# Reshaping a nanobody against a Nif11-like leader peptide

The target is a Nif11-like leader peptide family natural product from Acidobacteriota, possibly just one domain of it. Every structure and binding outcome here comes from computation rather than experiment.

Target sequence: MSQRSVEILIGRLMTDEQFRDQFVGDRLQAIEGFLQSGYELTETEIAALRQTSTALWAEAAEQLDPRLRKASFTR

Starting nanobody sequence: QVQLQESGGGLVQPGGSLRLSCAASGRTSGTVASSWFRQAPGKEREFVATAFTHTGGTFYADSVQGRFTVSRDNAKNTVYLQMNSLKPEDTAVYYCAILSLLSDGRLFSYWGQGTQVTVSS

A model of the two together, with the target as the first chain:
Amino acid sequence: MSQRSVEILIGRLMTDEQFRDQFVGDRLQAIEGFLQSGYELTETEIAALRQTSTALWAEAAEQLDPRLRKASFTR
Amino acid sequence: QVQLQESGGGLVQPGGSLRLSCAASGRTSGTVASSWFRQAPGKEREFVATAFTHTGGTFYADSVQGRFTVSRDNAKNTVYLQMNSLKPEDTAVYYCAILSLLSDGRLFSYWGQGTQVTVSS
Repeated sequence: MSQRSVEILIGRLMTDEQFRDQFVGDRLQAIEGFLQSGYELTETEIAALRQTSTALWAEAAEQLDPRLRKASFTR
Repeated sequence: QVQLQESGGGLVQPGGSLRLSCAASGRTSGTVASSWFRQAPGKEREFVATAFTHTGGTFYADSVQGRFTVSRDNAKNTVYLQMNSLKPEDTAVYYCAILSLLSDGRLFSYWGQGTQVTVSS
């Protein structure tokens, strides 16, 4: 079920600073790289991920373990 | 399309426990994540915890790790926050939020109205 892939991607937005920065800076490339890692997303799910705001997940990431922010990029 | 009903807030002494509930009703089939946030007076809203619907993954703010447990009853469309070892700094309005994938191809967040938690001697 591709919803599990959406959940995994969002979890990475929260826990993986490098992936989050890539998703903000070049969203289409970040999604393509995620798919190339072996995850499946429907066209509807891809459209939703392209359009969604990342502000909530960036907010969440700031409250997680500070070590998850090792290589900080400008937001 | 989704209504959230929060409950379980209140006044508790330091070291005490509370269990918050957030019941979702309406079109809940697209729910991806169920989260808790909190906001204390004069402070920015901050993330507390998230439970993912199908993978079962959970994530916690560093400030609550080991003291709070988020869980979800998928059959009841209800997310819980068990708060143990409460401290005065946990005092805040606690908000339930769910992230839903809508049939029109949007990820949309629904928010509850909040429930007050006060930790005071």

Residues are numbered sequentially along each chain, with no antibody numbering scheme.

The site is mostly helical. The nanobody's CDR2 loop lies along the target's Q3 to T15, with CDR1 joining it near Q3 and E7. CDR3 reaches the target's E45 to W57, while the framework meets the target's L56 to Q63, including a salt bridge from binder R45 to target E59.

Each step makes substitutions in the parent, meaning the best design so far, and compares the variant with it.

## Step 1: T53D and H54S

In CDR2, T53 makes a backbone hydrogen bond to the target's E7, while H54 rests against the target's Q3 and R4 and hydrogen-bonds to all three. Do T53D and H54S increase binding, decrease it or leave it unchanged?

Predicted binding decreases sharply, and the parent stays. The variant has no reliably modelled position on the target. Aspartate may be repelled by E7, and serine offers less surface than histidine, but their effects cannot be separated.

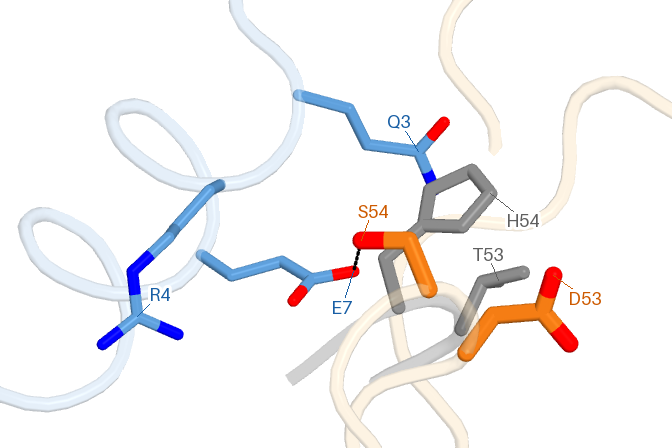
T53D and H54S near the target's Q3, R4 and E7, with old side chains in gray, new ones in orange and target residues in blue. Each close-up shows one of several predicted models, with close polar atoms joined by dashes; the text counts only contacts that most of the models share.

## Step 2: H54L and R106H

H54 sits against the target's Q3 and R4, and R106 in CDR3 only grazes the target's A48. Could H54L and R106H cost the binder some of its grip?

No, the predicted grip tightens, and this variant becomes the parent. L54 gives up the hydrogen bond to Q3 but keeps the backbone bonds and lies against Q3, R4 and E7, whose carbon stems may suit a leucine. H106 gains a hydrogen bond to the target's Q51. Either change could be responsible.

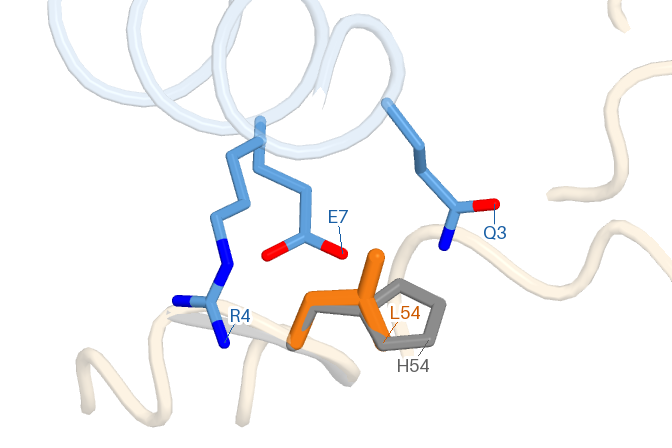
H54L beside the target's Q3, R4 and E7.

## Step 3: L107N

L107 in CDR3 nestles against the target's A48 and T52. Does the L107N variant retain, exceed or fall short of the parent's binding?

It falls far short in the prediction and is dropped. N107 touches and hydrogen-bonds to T52 but no longer covers A48. Binder L101 also loses its contact with target E45, and H106 its bond to Q51. The new hydrogen bond is apparently a poor trade for a nonpolar side chain that may steady the whole loop.

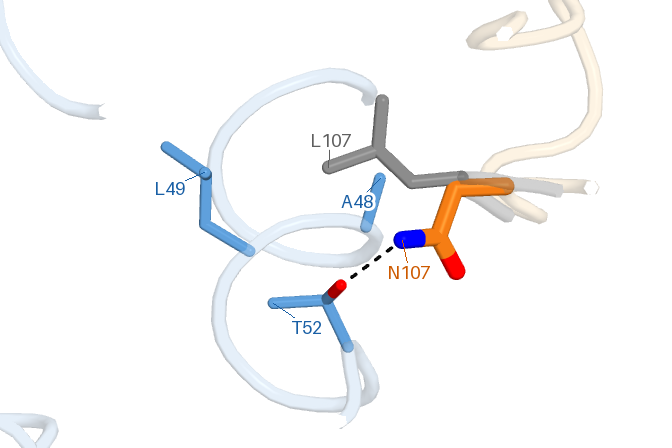
L107N with the target's A48, L49 and T52.

## Step 4: F52R and L107Y

The ring of F52 in CDR2 covers the target's E7, I10, G11 and M14, while L107 meets the target's A48 and T52. Which way does affinity move with F52R and L107Y?

Steeply downward, by prediction, so the parent stands. No dependable complex emerges. Arginine would bring charge to a largely nonpolar patch, and tyrosine may be too bulky at 107. Either could be enough.

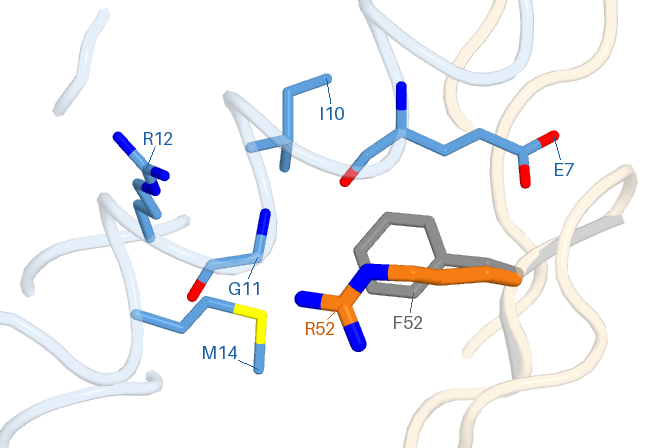
F52R, laid onto the parent's pose, with the target's E7, I10, G11, R12 and M14.

## Step 5: T58K

T58 in CDR2 has no lasting contact with the target. Would T58K be likely to compromise the binder's hold?

Unlikely: the hold is predicted to tighten, and T58K joins the parent. K58 has no lasting contact either, so the contacts do not explain the gain.

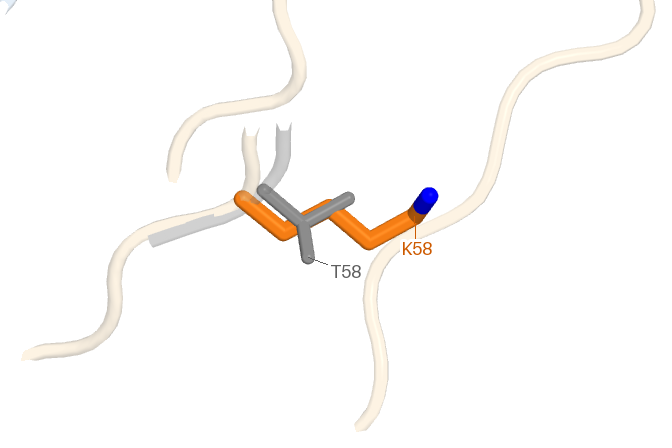
T58K, with no target residue close enough to draw.

## Step 6: L99K

L99 in CDR3 leans on the target's W57. Is binding increased, decreased or unchanged by L99K?

Computed binding is greatly decreased, and the substitution is discarded. The binder shifts on the target, leaving K99 brushing the target's A60 and Q63. A few contacts form elsewhere, but the salt bridge to target E59 breaks and contacts with target V6 and L56 are rearranged or lost. Burying a charge beside W57 is probably costly enough to favor another pose.

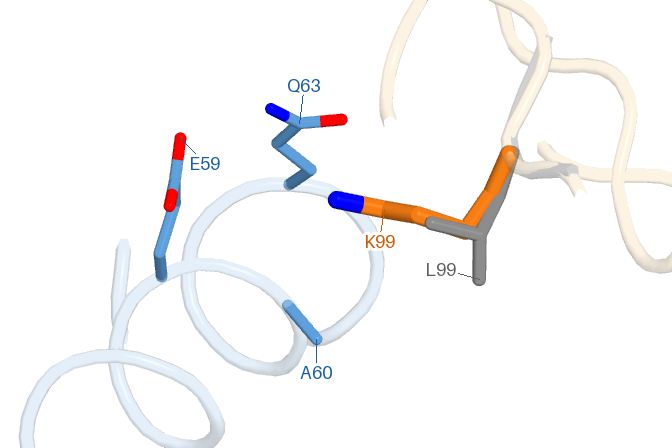
L99K, with the old binder laid onto the new pose, near the target's E59, A60 and Q63.

## Step 7: H106R

In the current parent, H106 makes only light contact with the target's A48 and Q51. Could H106R, a return to the starting residue, cost some grip?

Yes, the predicted grip loosens greatly, and H106 stays. The variant cannot be placed with confidence. This suggests that histidine contributed in step 2, though its light contacts hardly explain so large a loss, and the starting design did form a modelled complex with arginine here.

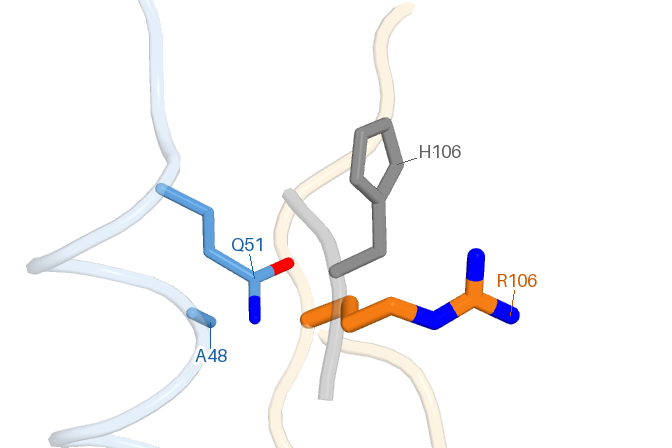
H106R, laid onto the parent's pose, beside the target's A48 and Q51.

## Step 8: S35L

S35 in CDR1 just reaches the target's W57. Does S35L match the parent's binding, exceed it or fall short?

It roughly matches it in the prediction, and is not carried forward. L35 settles against W57, binder F52 now reaches W57 too, and binder T50 gains contact with target M14. However, L107 loses contact with target L49, so the gains and the loss may cancel.

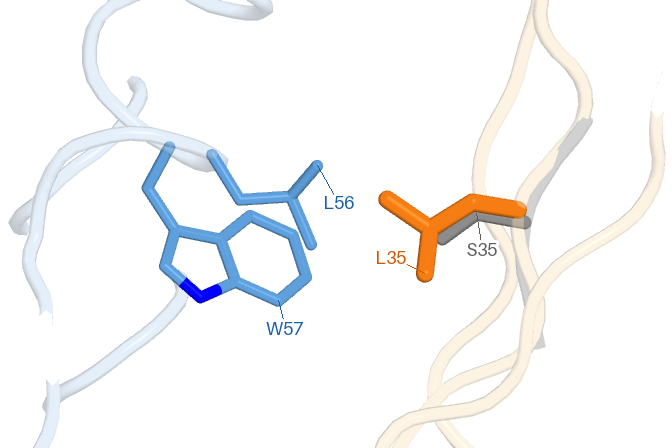
S35L next to the target's L56 and W57.

## Step 9: F52L and T53W

F52 spans the target's E7, I10, G11 and M14, and the backbone of T53 bonds to E7. In which direction do F52L and T53W move affinity?

Far downward in the model, leaving the parent in place. The binding geometry becomes too uncertain to read. Leucine may cover the patch less well than a flat ring, or tryptophan may crowd the loop.

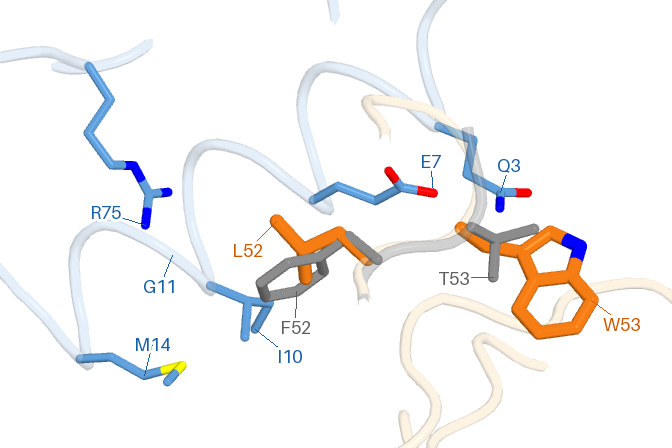
F52L and T53W, laid onto the parent's pose, with the target's Q3, E7, I10, G11, M14 and R75.

## Step 10: A33I and L99V

A33 in CDR1 skims the target's W57, the same residue L99 rests on. Are A33I and L99V likely to weaken the hold?

Yes, the expected hold is much weaker, and neither is kept. I33 only grazes target M14 and V99 target L56. Binder F47 and F59 come away from M14, and L107 from target L49. Valine may be too short to reach W57, or isoleucine may push the surfaces apart.

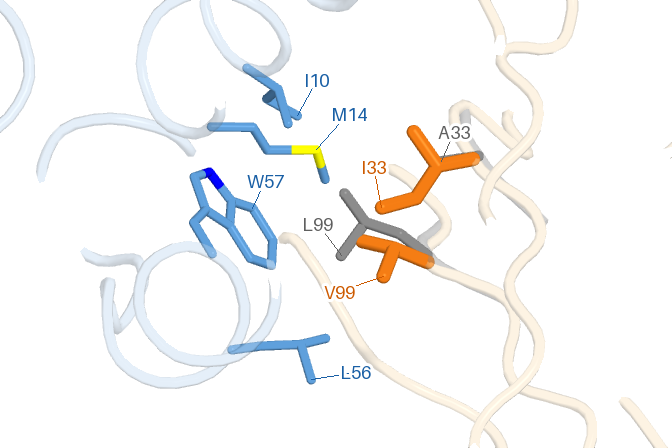
A33I and L99V among the target's I10, M14, L56 and W57.

## Step 11: T53K and G105Y

Both old residues hydrogen-bond through their backbones, T53 to the target's E7 and G105, in CDR3, to the target's A48. Do T53K and G105Y raise binding, lower it or leave it alone?

They lower predicted binding by a wide margin and are set aside. K53 keeps the backbone bond but gains no salt bridge to E7. Y105 lies against the target's T44 and A47, without the bond to A48. Binder V32 loses contact with target Q3, and L54 its backbone bond to target R4. Either larger side chain may be unsettling the loops.

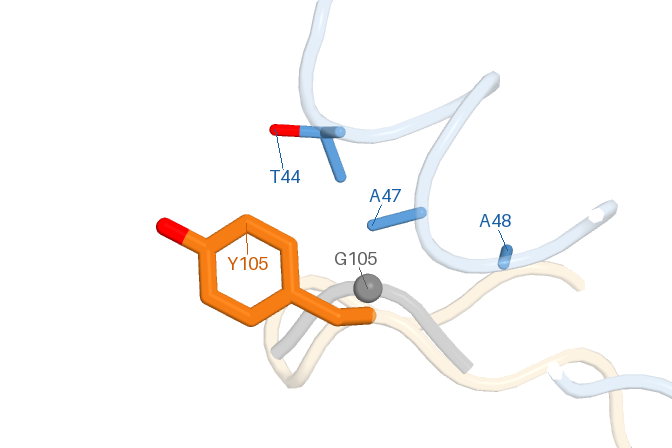
G105Y against the target's T44, A47 and A48.

## Step 12: L99F

L99 still presses against the target's W57. Could L99F loosen the binder's grip?

Yes, the computed grip is far looser, so leucine stays. No trustworthy pose is found. Alongside the lysine and valine variants, this suggests a space that needs both nonpolar character and the right size, with a ring being too much.

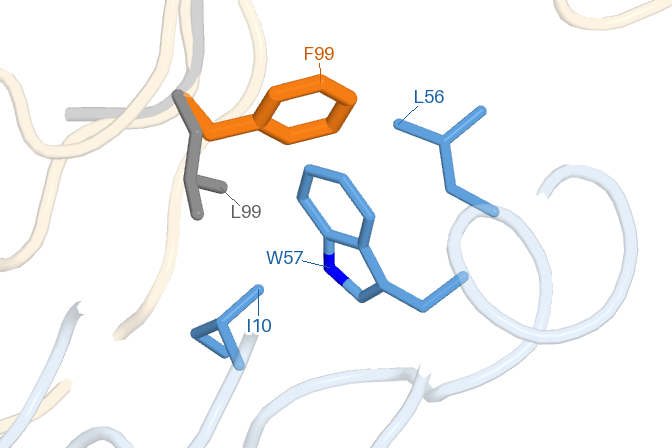
L99F, laid onto the parent's pose, near the target's I10, L56 and W57.

## Step 13: S35Y and L54G

S35 lightly contacts the target's W57. L54 lies over the target's Q3, R4 and E7, with backbone bonds to the last two. Does a variant with S35Y and L54G retain the parent's binding, exceed it or fall short?

It is predicted to fall far short, and the parent remains. G54 keeps the backbone bonds but loses the side-chain packing. Y35 and binder S109 now lie against target L56, while L99 parts from W57. Tyrosine may displace L99, or glycine may leave CDR2 too bare and flexible.

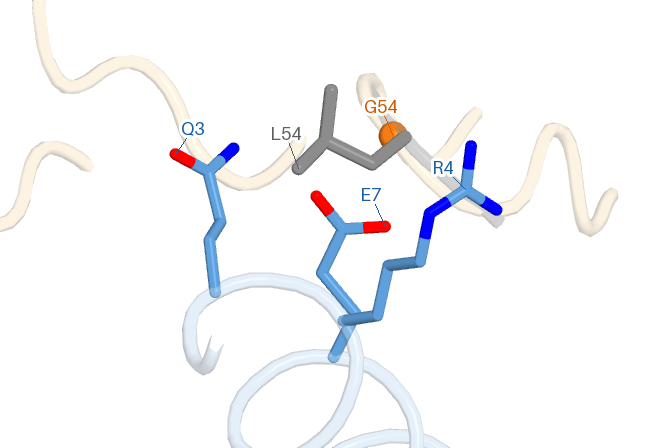
L54G beside the target's Q3, R4 and E7.

## Step 14: G105A and S109N

In CDR3, G105 shares a backbone hydrogen bond with the target's A48, and S109 brushes the target's L56. Where does affinity go with G105A and S109N?

Upward, by prediction, and this variant becomes the parent. A105 touches the target's A47, and its backbone bonds to target Q51 in place of A48. N109 still only brushes L56. A methyl group may fit the helix and stiffen the loop, but neither substitution is tested alone.

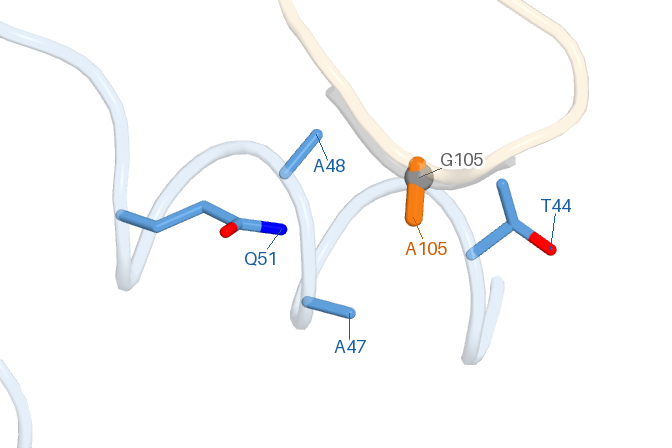
G105A with the target's T44, A47, A48 and Q51.

## Step 15: F52A and L101V

F52 covers the target's E7, I10, G11 and M14, while L101 in CDR3 makes only glancing contact with the target's E45 and A48. Would F52A and L101V compromise the hold?

Yes, the predicted hold suffers badly, and both are dropped. The variant finds no convincing position on the target. Losing the broad ring is the likelier cause, although L101V could contribute.

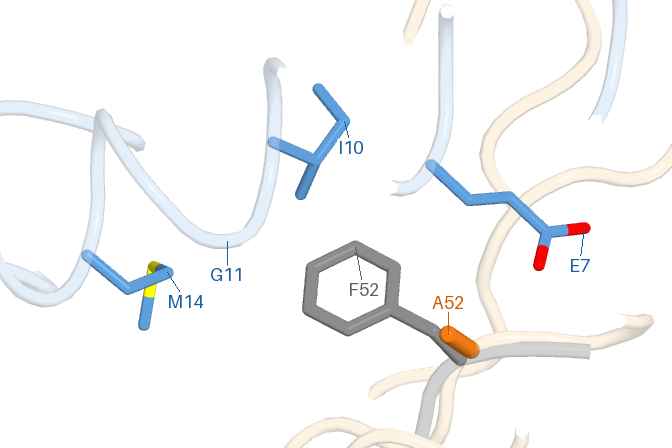
F52A facing the target's E7, I10, G11 and M14.

## Step 16: F59A

F59 in CDR2 rests on the target's M14, T15 and F73. Does F59A increase binding, decrease it or leave it unchanged?

Predicted binding is about unchanged, and the parent keeps F59. A59 only skims the target's M14 and L64, and binder F52 also loses contact with M14. The contacts do not explain this tolerance, but the ring at 59 seems to add little.

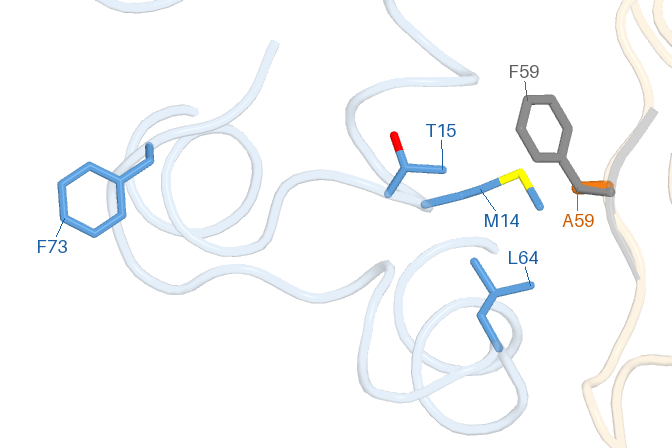
F59A near the target's M14, T15, L64 and F73.

## The resulting design

The best design is the step 14 variant, carrying H54L, T58K, G105A, R106H and S109N. Its interface is modelled with confidence, and its predicted binding is far better than that of the starting nanobody.

Final sequence: QVQLQESGGGLVQPGGSLRLSCAASGRTSGTVASSWFRQAPGKEREFVATAFTLTGGKFYADSVQGRFTVSRDNAKNTVYLQMNSLKPEDTAVYYCAILSLLSDAHLFNYWGQGTQVTVSS

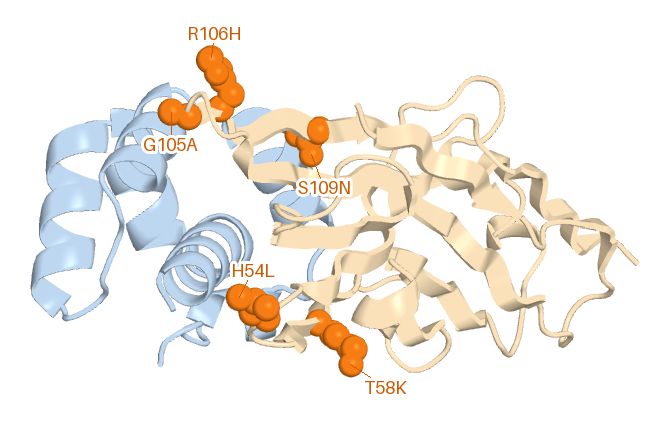
The final complex, with the target in pale blue, the binder in pale orange and side chains that differ from the start as orange spheres.

## What this target wants from a binder

The predictions favor well-fitted nonpolar side chains at the core: leucine at binder position 99 against target I10 and W57, and leucine at 107 against target A48, L49 and T52. They also favor keeping F52 over the target's E7 to M14 patch. Every variant lacking it fares far worse, though each has a second substitution.

Around that core, they favor the CDR2 backbone bonds to target R4 and E7, with threonine at 53 and leucine at 54, and a small alanine at 105 beside histidine at 106, near target A47 to Q51. The evidence for 53, 54 and 105 comes only from paired substitutions. Lysine at 58 is favored for reasons the contacts do not reveal, while S35L and F59A make little difference. The framework's packing against target L56 and Q63 and its salt bridge to target E59 persist in the final model, but those binder residues are never varied.

The predictions argue against charge or a ring at 99, asparagine at 107 and arginine at 106. More tentatively, they argue against replacing T53 or putting tyrosine at 35 or 105. A new hydrogen bond or contact is no guarantee of better predicted binding, especially when it comes at the expense of the nonpolar core.